# Fitting a Small Helical Binder to RimM

Some protein surfaces offer a binder one clear kind of chemistry. This site on RimM, the ribosome maturation factor, offers several at once. Nonpolar and aromatic side chains lie on strands and nearby loops, a polar loop borders them on one side, and acidic residues are scattered around the rest. A binder has to cover the greasy surface without leaving the polar and charged groups poorly matched.

The target is RimM from Pseudomonadota, a protein that helps assemble the small ribosomal subunit; the sequence used here may be only one of its domains. Every structure and every outcome below comes from computation, and none has been measured in a laboratory.

Target sequence: MSALKQATAPEQALVVGRITSVYGVKGWVKLYSHTEPMTGIFDYSHWWLKTSTGWKRIELNQGRTQGRGLVASIKGYADRDIVREICGQDIYIDVKDLPELDDGDFYWSQLEGLTVTTKEGVLLGKVSQLMETGANDVVVVRACEGSYDREERLIPYVPETYILDVNLESKAMVVDWDPEF

Starting binder, 70 residues: RSRLERIKEDAEELMRNAGKITKEELLSRIFELWMALLELARELPPSEPEEIRQAKELIKEFQKMMKEAQ

In silico complex, binder last:
């Protein structure tokens, strides 16, 4: 539709790394990645930096491993003095730009905030966070206005058994869960 | 000894040994017992209302344990 207008900020920012220092004299930088594998940070065509004056969109030119770390060059940042201005800043992406997962898989950030109802239509609350247990992830459901009660619930993220449907468009999650749990 | 009683016994033994393992291991083990309890609760016949009640109470107890172990 409109290819002439780029976003001026991410809709939902997720930190994925940090620019740590200058690398060399040609405008490359060293960085930390929080992705797994660490080179996954290079799968994004652009990053966001949170500056004192707002969000800044930067476009990756090249990225590669260097020893045990990562180095990257950024379009428009070809001078060591210019890149020093962005050292120390966190690297963000917009959650909507996360790589598509296998069918039926979701990122934790996609599940946070979803409205949780039982298959019988009982409102339990909203997803407030997820927790890791070593085996399955667990969805933490916090009570909201209109929910069955005021209890916080843990529901194991087991598709087809306990998690029957996840709809990101409607922001809804349907579970097979006894409200008296 | 019923399945419910075995789960309770396993949980008690786990908690007696909680100081000898990491928080991550404790959480993982509590989660496994909680999953077994959830499966048991789905299998209980309606003709066993007291066992169903006890299972529901224990499911809530394990939930609290996992929240506190986090």
């Amino acid at each position: 539709m409109s290819a002439l207008k780029q976003a001026t900020a991410p809709e939902q920012a997720l930190v994925v790394g940090r620019i740590t220092s200058v690398y060399g004299v040609k405008g490359w930088v060293k960085l930390y990645s929080h992705t797994e594998p660490m080179t996954g940070i290079f799968d994004y065509s652009h990053w966001w930096l949170k500056t004192s004056t707002g969000w800044k969109r930067i476009e990756l030119n090249q990225g590669r491993t260097q020893g045990r770390g990562l180095v990257a060059s950024i379009k428009g940042y070809a001078d060591r003095d210019i890149v020093r201005e962005i050292c120390g800043q966190d690297i963000y992406i917009d959650v909507k730009d996360l790589p598509e997962l296998d069918d039926g898989d979701f990122y934790w950030s996609q599940l946070e905030g979803l409205t949780v109802t039982t298959k019988e239509g009982v409102l339990l609350g909203k997803v407030s966070q997820l927790m890791e247990t070593g085996a399955n992830d667990v969805v933490v459901v916090r009570a909201c206005e209109g929910s069955y009660d005021r209890e916080e619930r843990l529901i194991p993220y087991v598709p087809e058994t306990y998690i029957l449907d996840v709809n990101l468009e409607s922001k809804a999650m349907v579970v097979d869960w006894d409200p008296e749990f | 000894r019923s399945r419910l009683e075995r789960i309770k016994e396993d949980a008690e033994e786990l908690m007696r040994n909680a100081g000898k393992i990491t928080k991550e291991e404790l959480l993982s083990r509590i989660f496994e017992l909680w999953m077994a309890l959830l499966e048991l609760a789905r299998e209980l016949p309606p003709s066993e209302p007291e066992e169903i009640r006890q299972a529901k109470e224990l499911i809530k107890e394990f939930q609290k344990m996992m929240k506190e172990a986090q």

The binder meets the target through its second and third helices. On helix 2, L27, S28 and F31 face the target's M131 and the loop from T133 to N136. W34, M35 and L38 cover the middle, around the target's L154, P156 and W177, while R42 pairs with D176. On helix 3, K56 pairs with D178, I59 and K60 lie against F181, and Q63, M66 and K67 reach L154 and E152. Each step below changes the working design, meaning the best one so far.

## Step 1: L38I/Q70N

This pair is predicted to be neutral, so the working design stays as it is. L38, on helix 2, touches the target's P156, Y162, W177 and F181; isoleucine keeps only Y162 and W177. In the loop at the end of the chain, N70 still rests on M131, as Q70 did. Both substitutions are conservative in polarity, which may be why so little changes.

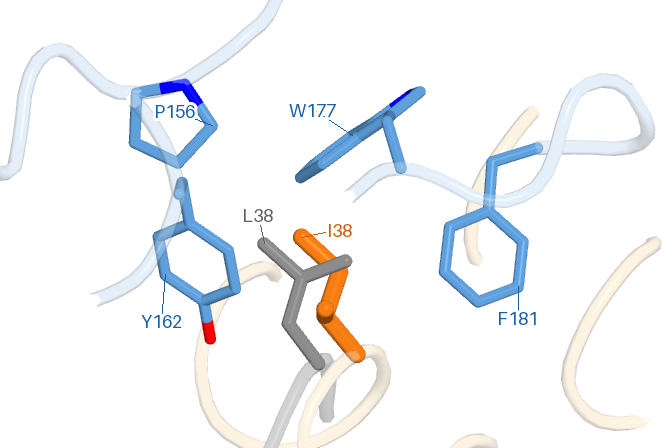
Close-up of L38I near the target's P156, Y162, W177 and F181, with the old side chain in gray, the new one in orange and the target in blue. These views use one predicted model apiece and draw its polar contacts as dashes; a bond that most other predictions lack is treated as absent in the text.

## Step 2: L27I/M35W/A41H/K56Q

Together these are predicted to be strongly deleterious, and none is kept. On helix 2, I27 holds T133 but loses M131, W35 adds V158 and Y162 to the P156 contact, and H41 settles on F181. On helix 3, Q56 still touches F181 but no longer pairs with D178. Glutamine carries no charge to offer that aspartate, a likely part of the cost, though four changes made together cannot be separated.

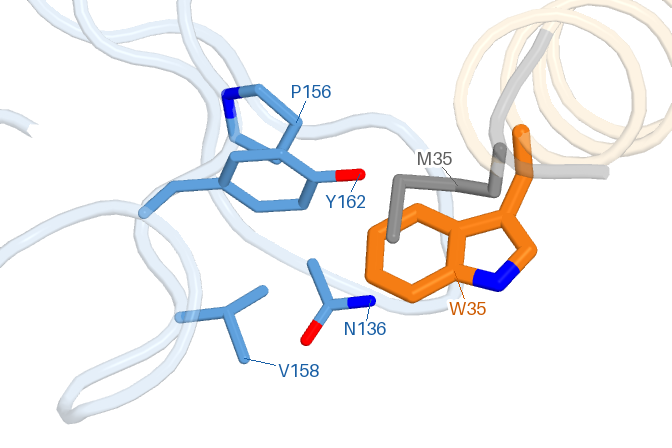
Close-up of M35W near the target's N136, P156, V158 and Y162.

## Step 3: I59W

Tried alone, this substitution scores below the working design and is not adopted. I59, on helix 3, lies against the target's F181. Tryptophan keeps that contact, adds W177 and forms a hydrogen bond to the backbone of F181. Around it, however, K56 loses its salt bridge with D178, L38 loses F181 and W34 loses W177. The larger side chain may crowd out neighbors that were already well placed.

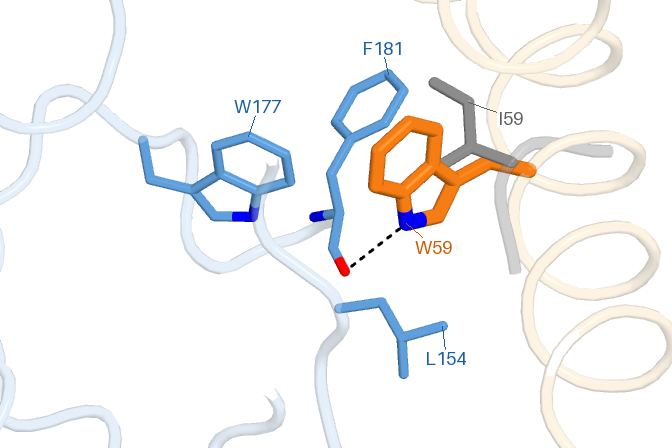
Close-up of I59W near the target's L154, W177 and F181, with the old binder laid onto the new pose.

## Step 4: S28R/F31S

The pair comes out ahead in the prediction, and both substitutions join the working design. Both positions lie on helix 2, facing the polar loop. F31 had spread over T133, A135, N136, V138 and P156; S31 touches only T133, but also hydrogen-bonds to it. R28 contacts G134, and its backbone hydrogen-bonds with that of T133, replacing the bond made by the S28 side chain. Small, polar serine may suit this loop better than a large nonpolar ring, though the gain belongs to the pair.

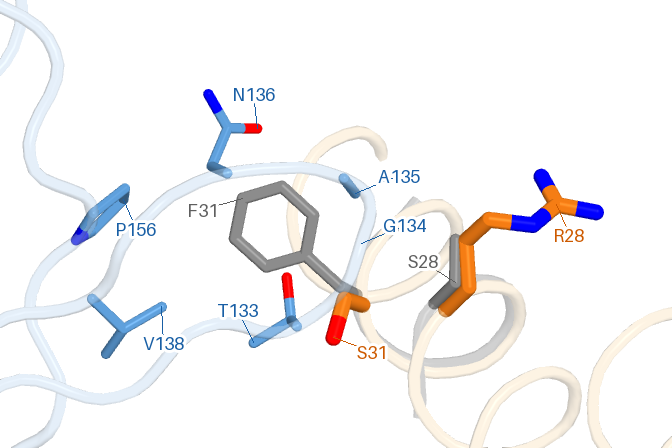
Close-up of F31S and S28R near the target's T133, G134, A135, N136, V138 and P156.

## Step 5: K67L

This single change is predicted to be neutral, and K67 remains. Lysine here, late in helix 3, forms a salt bridge with the target's E152 and lies along L154. Leucine keeps the L154 contact but gives up the charge pairing, and nearby Q63 loses its hydrogen bond to the backbone of L154. A nonpolar side chain is a natural partner for L154, which may offset what is lost at E152.

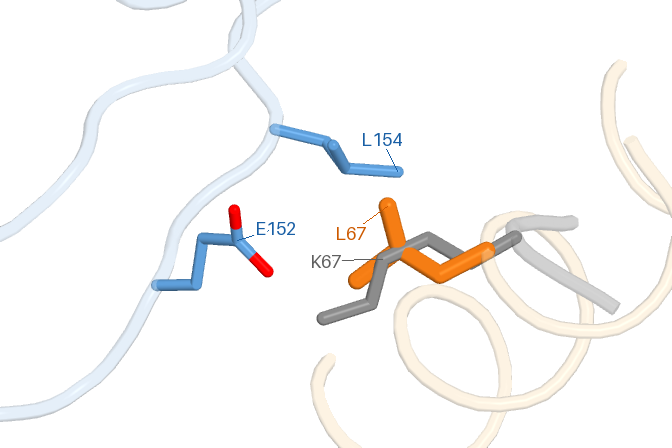
Close-up of K67L near the target's E152 and L154.

## Step 6: A36E/L37A/P45K/K56R

The set is predicted to stabilize the complex, and all four substitutions are carried forward. Three of them, A36E and L37A on helix 2 and P45K in the loop after it, have no steady contact with the target before or after. On helix 3, R56 preserves the salt bridge with D178 and the contact with F181, while losing the one with E180. The contacts do not show where the improvement comes from, and no single change can claim it.

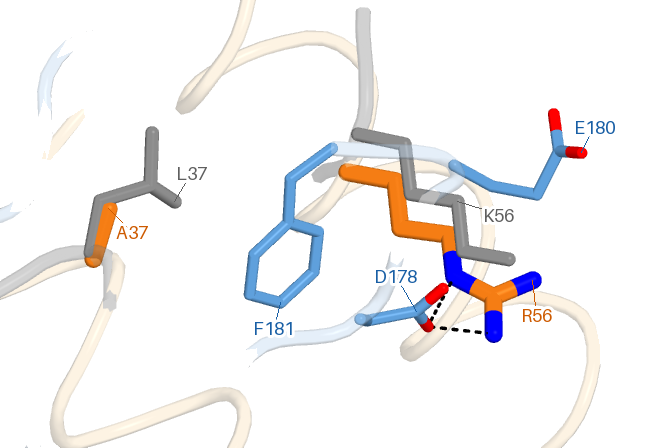
Close-up of K56R and L37A near the target's D178, E180 and F181.

## Step 7: R28N/E32I

By the score, this pair is level with the working design, which is left unchanged. On helix 2, N28 swaps the backbone pairing with T133 for a side-chain hydrogen bond to the backbone of G134. I32 now rests on A135, which E32 hardly reached. S31 gains hydrogen bonds to the backbones of G134 and A135 but loses the one to N136. The polar loop seems able to satisfy its hydrogen bonds in more than one way.

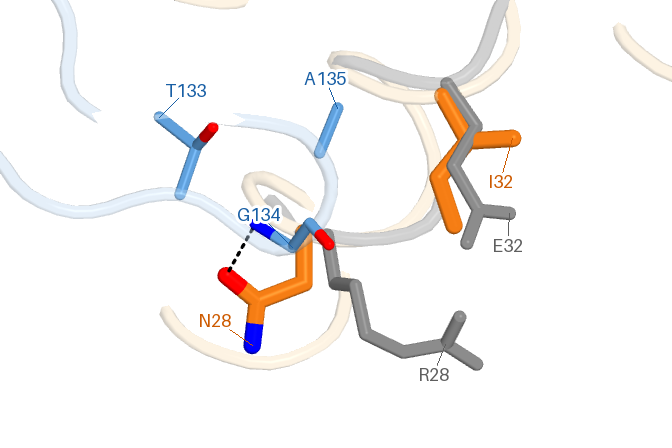
Close-up of R28N and E32I near the target's T133, G134 and A135.

## Step 8: L38A

Here too the prediction is neutral, and L38 stays. In the current design, this helix 2 leucine touches P156, W177 and F181. Alanine, much smaller, keeps W177, picks up Y162 and loses the other two. Meanwhile the binder's W34 regains contact with W177, which may compensate for the missing bulk.

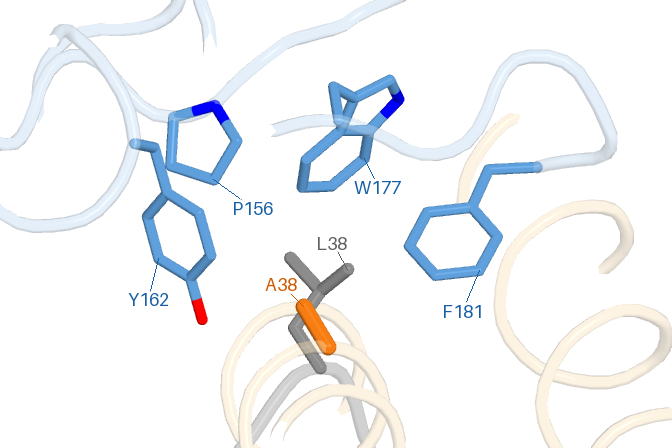
Close-up of L38A near the target's P156, Y162, W177 and F181.

## Step 9: L38V

Valine at the same position neither helps nor hurts by the score, so leucine is retained. Like alanine, V38 touches Y162 and W177 but not P156 or F181, and W34 again reaches W177. R42 gains a hydrogen bond to the backbone of D176 while losing contact with T161. As with alanine, the neighbors may make up for a shorter nonpolar side chain.

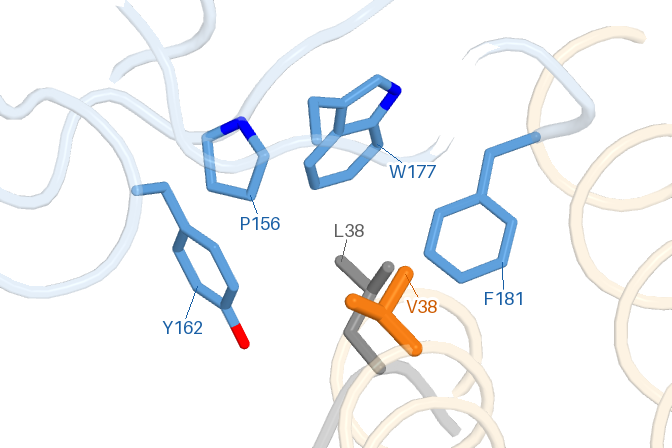
Close-up of L38V near the target's P156, Y162, W177 and F181.

## Step 10: S31K/R42Q/R56K/Q63N

This combination falls far behind the working design, and none of it is kept. On helix 2, K31 loses the hydrogen bonds S31 made to T133 and N136, and Q42 loses the salt bridge with D176. On helix 3, K56 no longer pairs with D178 despite its positive charge, and N63 loses both R153 and the hydrogen bond to the backbone of L154. Losing two charge pairs at once is a plausible cause, but the four changes remain entangled.

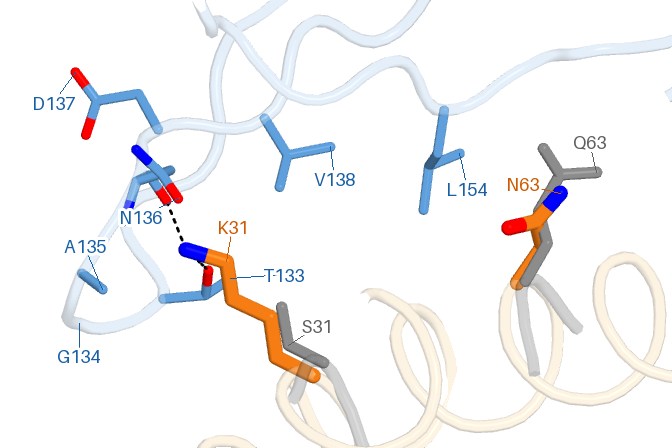
Close-up of S31K and Q63N near the target's T133, G134, A135, N136, D137, V138 and L154.

## Step 11: W34F

On its own, this substitution is superior by the score, and F34 enters the working design. W34, central on helix 2, covers V138, L154, I155 and P156. Phenylalanine keeps only P156 from that set but adds W177, and L38 regains Y162. Fewer contacts accompany a better prediction, so the count alone does not explain it; a smaller aromatic ring may simply fit this nonpolar surface more comfortably.

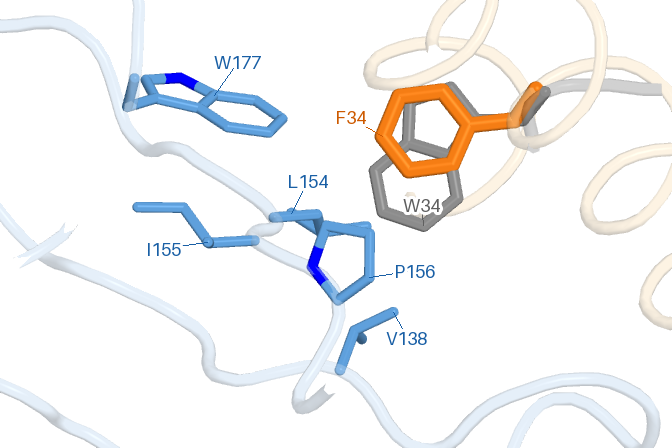
Close-up of W34F near the target's V138, L154, I155, P156 and W177.

## Step 12: E32L/Q63Y

The pair is predicted to be deleterious, and E32 and Q63 are retained. On helix 2, L32 gains contact with A135. On helix 3, Y63 touches R153, L154, W177 and F181 and hydrogen-bonds to W177, but loses Q63's hydrogen bond to the backbone of L154. Most of these changes look like gains, so the contacts do not account for the result, and the two substitutions cannot be told apart.

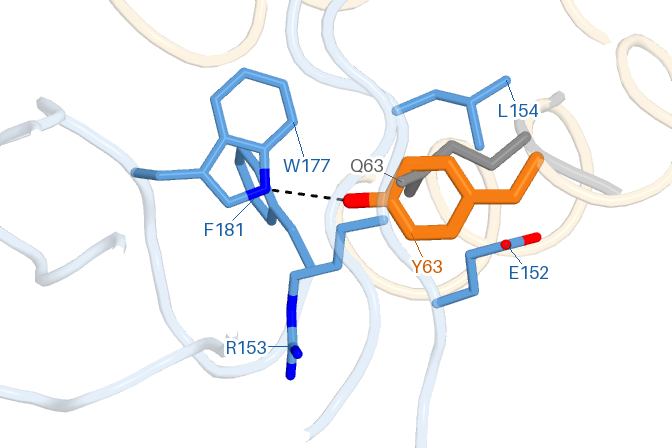
Close-up of Q63Y near the target's E152, R153, L154, W177 and F181.

## Step 13: F34Y

Adding a hydroxyl to the ring at position 34 makes no real difference to the score, and phenylalanine stays. Y34 forms a hydrogen bond to the backbone of L154 and still touches P156, but gives up W177. One polar contact gained for one aromatic contact lost may be an even exchange.

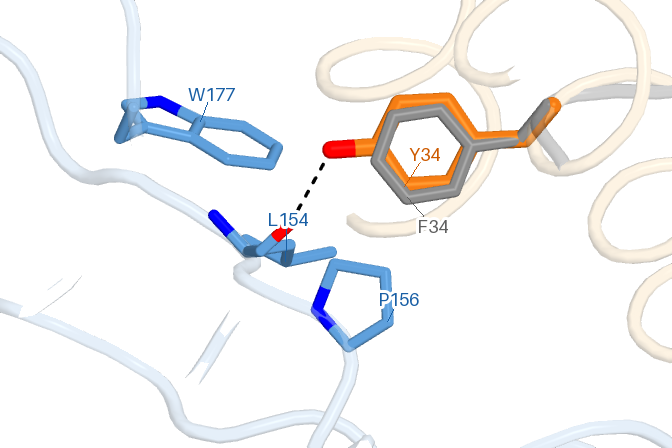
Close-up of F34Y near the target's L154, P156 and W177.

## Step 14: L27W/E32T/E39D/R42L

This group is predicted to destabilize the complex severely, and the working design is unchanged. All four positions are on helix 2. W27 keeps M131 and T133 and adds a hydrogen bond to the backbone of E132. T32 loses its faint contact with A135, and D39 grazes Y162 just as E39 did. L42 keeps Y162 but cannot form the salt bridge with D176, because leucine is uncharged. That loss is a reasonable suspect, not an isolated cause.

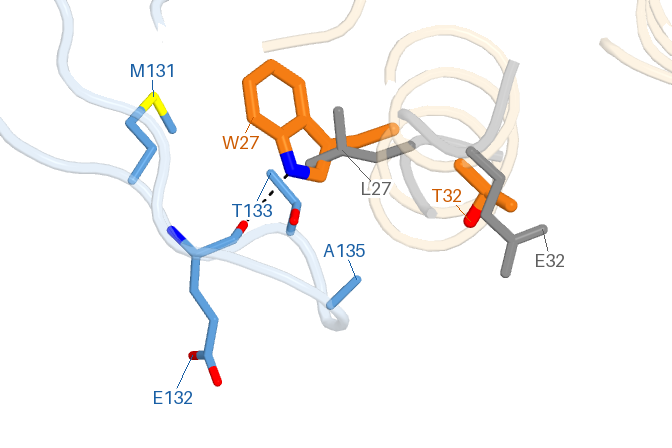
Close-up of L27W and E32T near the target's M131, E132, T133 and A135.

## Step 15: E24Q/F34M/A41L/K60E

By the score, this set is far inferior, and nothing from it is adopted. On helix 2, Q24 makes only marginal contact near T133, M34 keeps P156 but loses W177, and L41 stays on F181. On helix 3, E60 also stays on F181. Elsewhere, R42 loses its salt bridge with D176. K60E puts a negative charge near an already acidic part of the target, which may contribute, though the set does not isolate it.

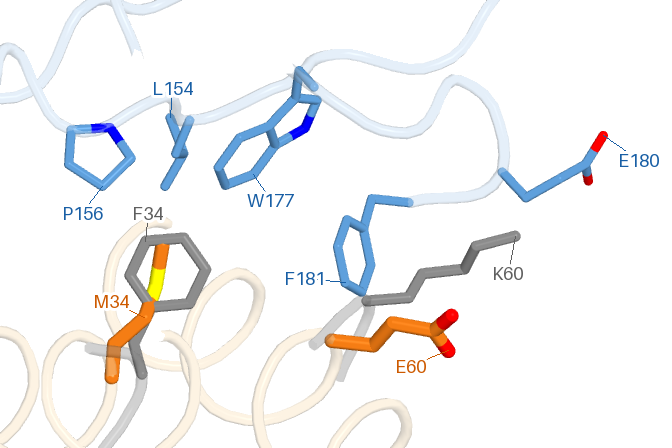
Close-up of F34M and K60E near the target's L154, P156, W177, E180 and F181.

## Step 16: E39L

This lone substitution comes out behind in the prediction, so E39 remains. On helix 2, both glutamate and leucine only graze the target's Y162, and no other contact shifts. The interface offers no explanation for the drop.

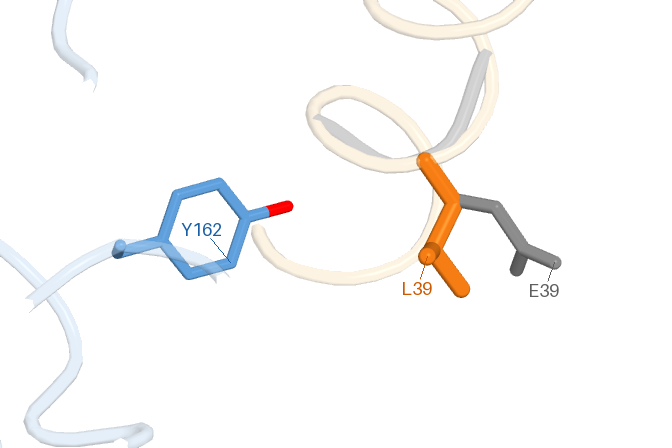
Close-up of E39L near the target's Y162.

## The final design

The best design is the one reached with W34F. It carries S28R, F31S, W34F, A36E, L37A, P45K and K56R, and is predicted to bind far better than the starting binder.

Final sequence: RSRLERIKEDAEELMRNAGKITKEELLRRISELFMEALELARELKPSEPEEIRQARELIKEFQKMMKEAQ

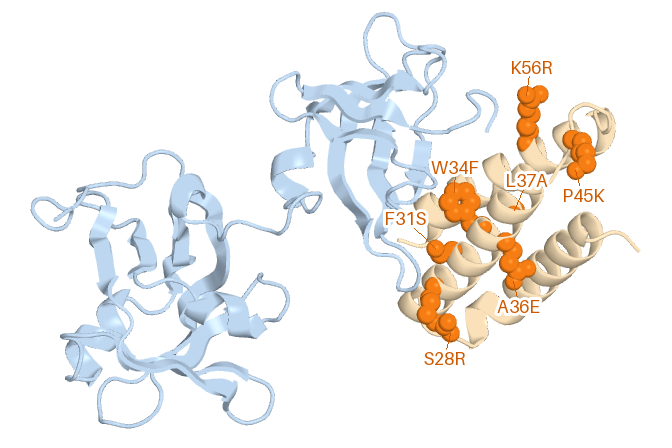
The whole final complex, with the target in pale blue, the binder in pale orange and the side chains that differ from the start shown as orange spheres.

## What this target wants from a binder

Across the nonpolar center, the predictions favor an aromatic side chain at binder position 34, facing the target's P156 and W177. Phenylalanine scores above tryptophan and level with tyrosine; methionine appeared only within a losing group. Position 38 is forgiving: leucine, valine and alanine score alike, as does isoleucine when paired with Q70N. At position 59, isoleucine is preferred to tryptophan against F181, so more bulk is not automatically better.

Facing the polar loop around T133, serine at position 31 together with arginine at 28 is favored over the original phenylalanine and serine. Asparagine at 28 also looks acceptable, though it was tested only alongside E32I.

Near the acidic residues, the safest reading is to keep arginine at 42 for D176 and a positive charge at 56 for D178. Every set that removed the charge at 42, or broke the pairing at 56, scored worse, but always with other changes present or contacts shifting nearby. The lysine at 67 is less critical, since leucine there is neutral. Glutamate at 39 is worth keeping even though its contacts do not say why.

What the predictions advise against is adding bulk for its own sake, giving up positive charge beside D176 and D178, and judging a substitution by how many contacts it gains.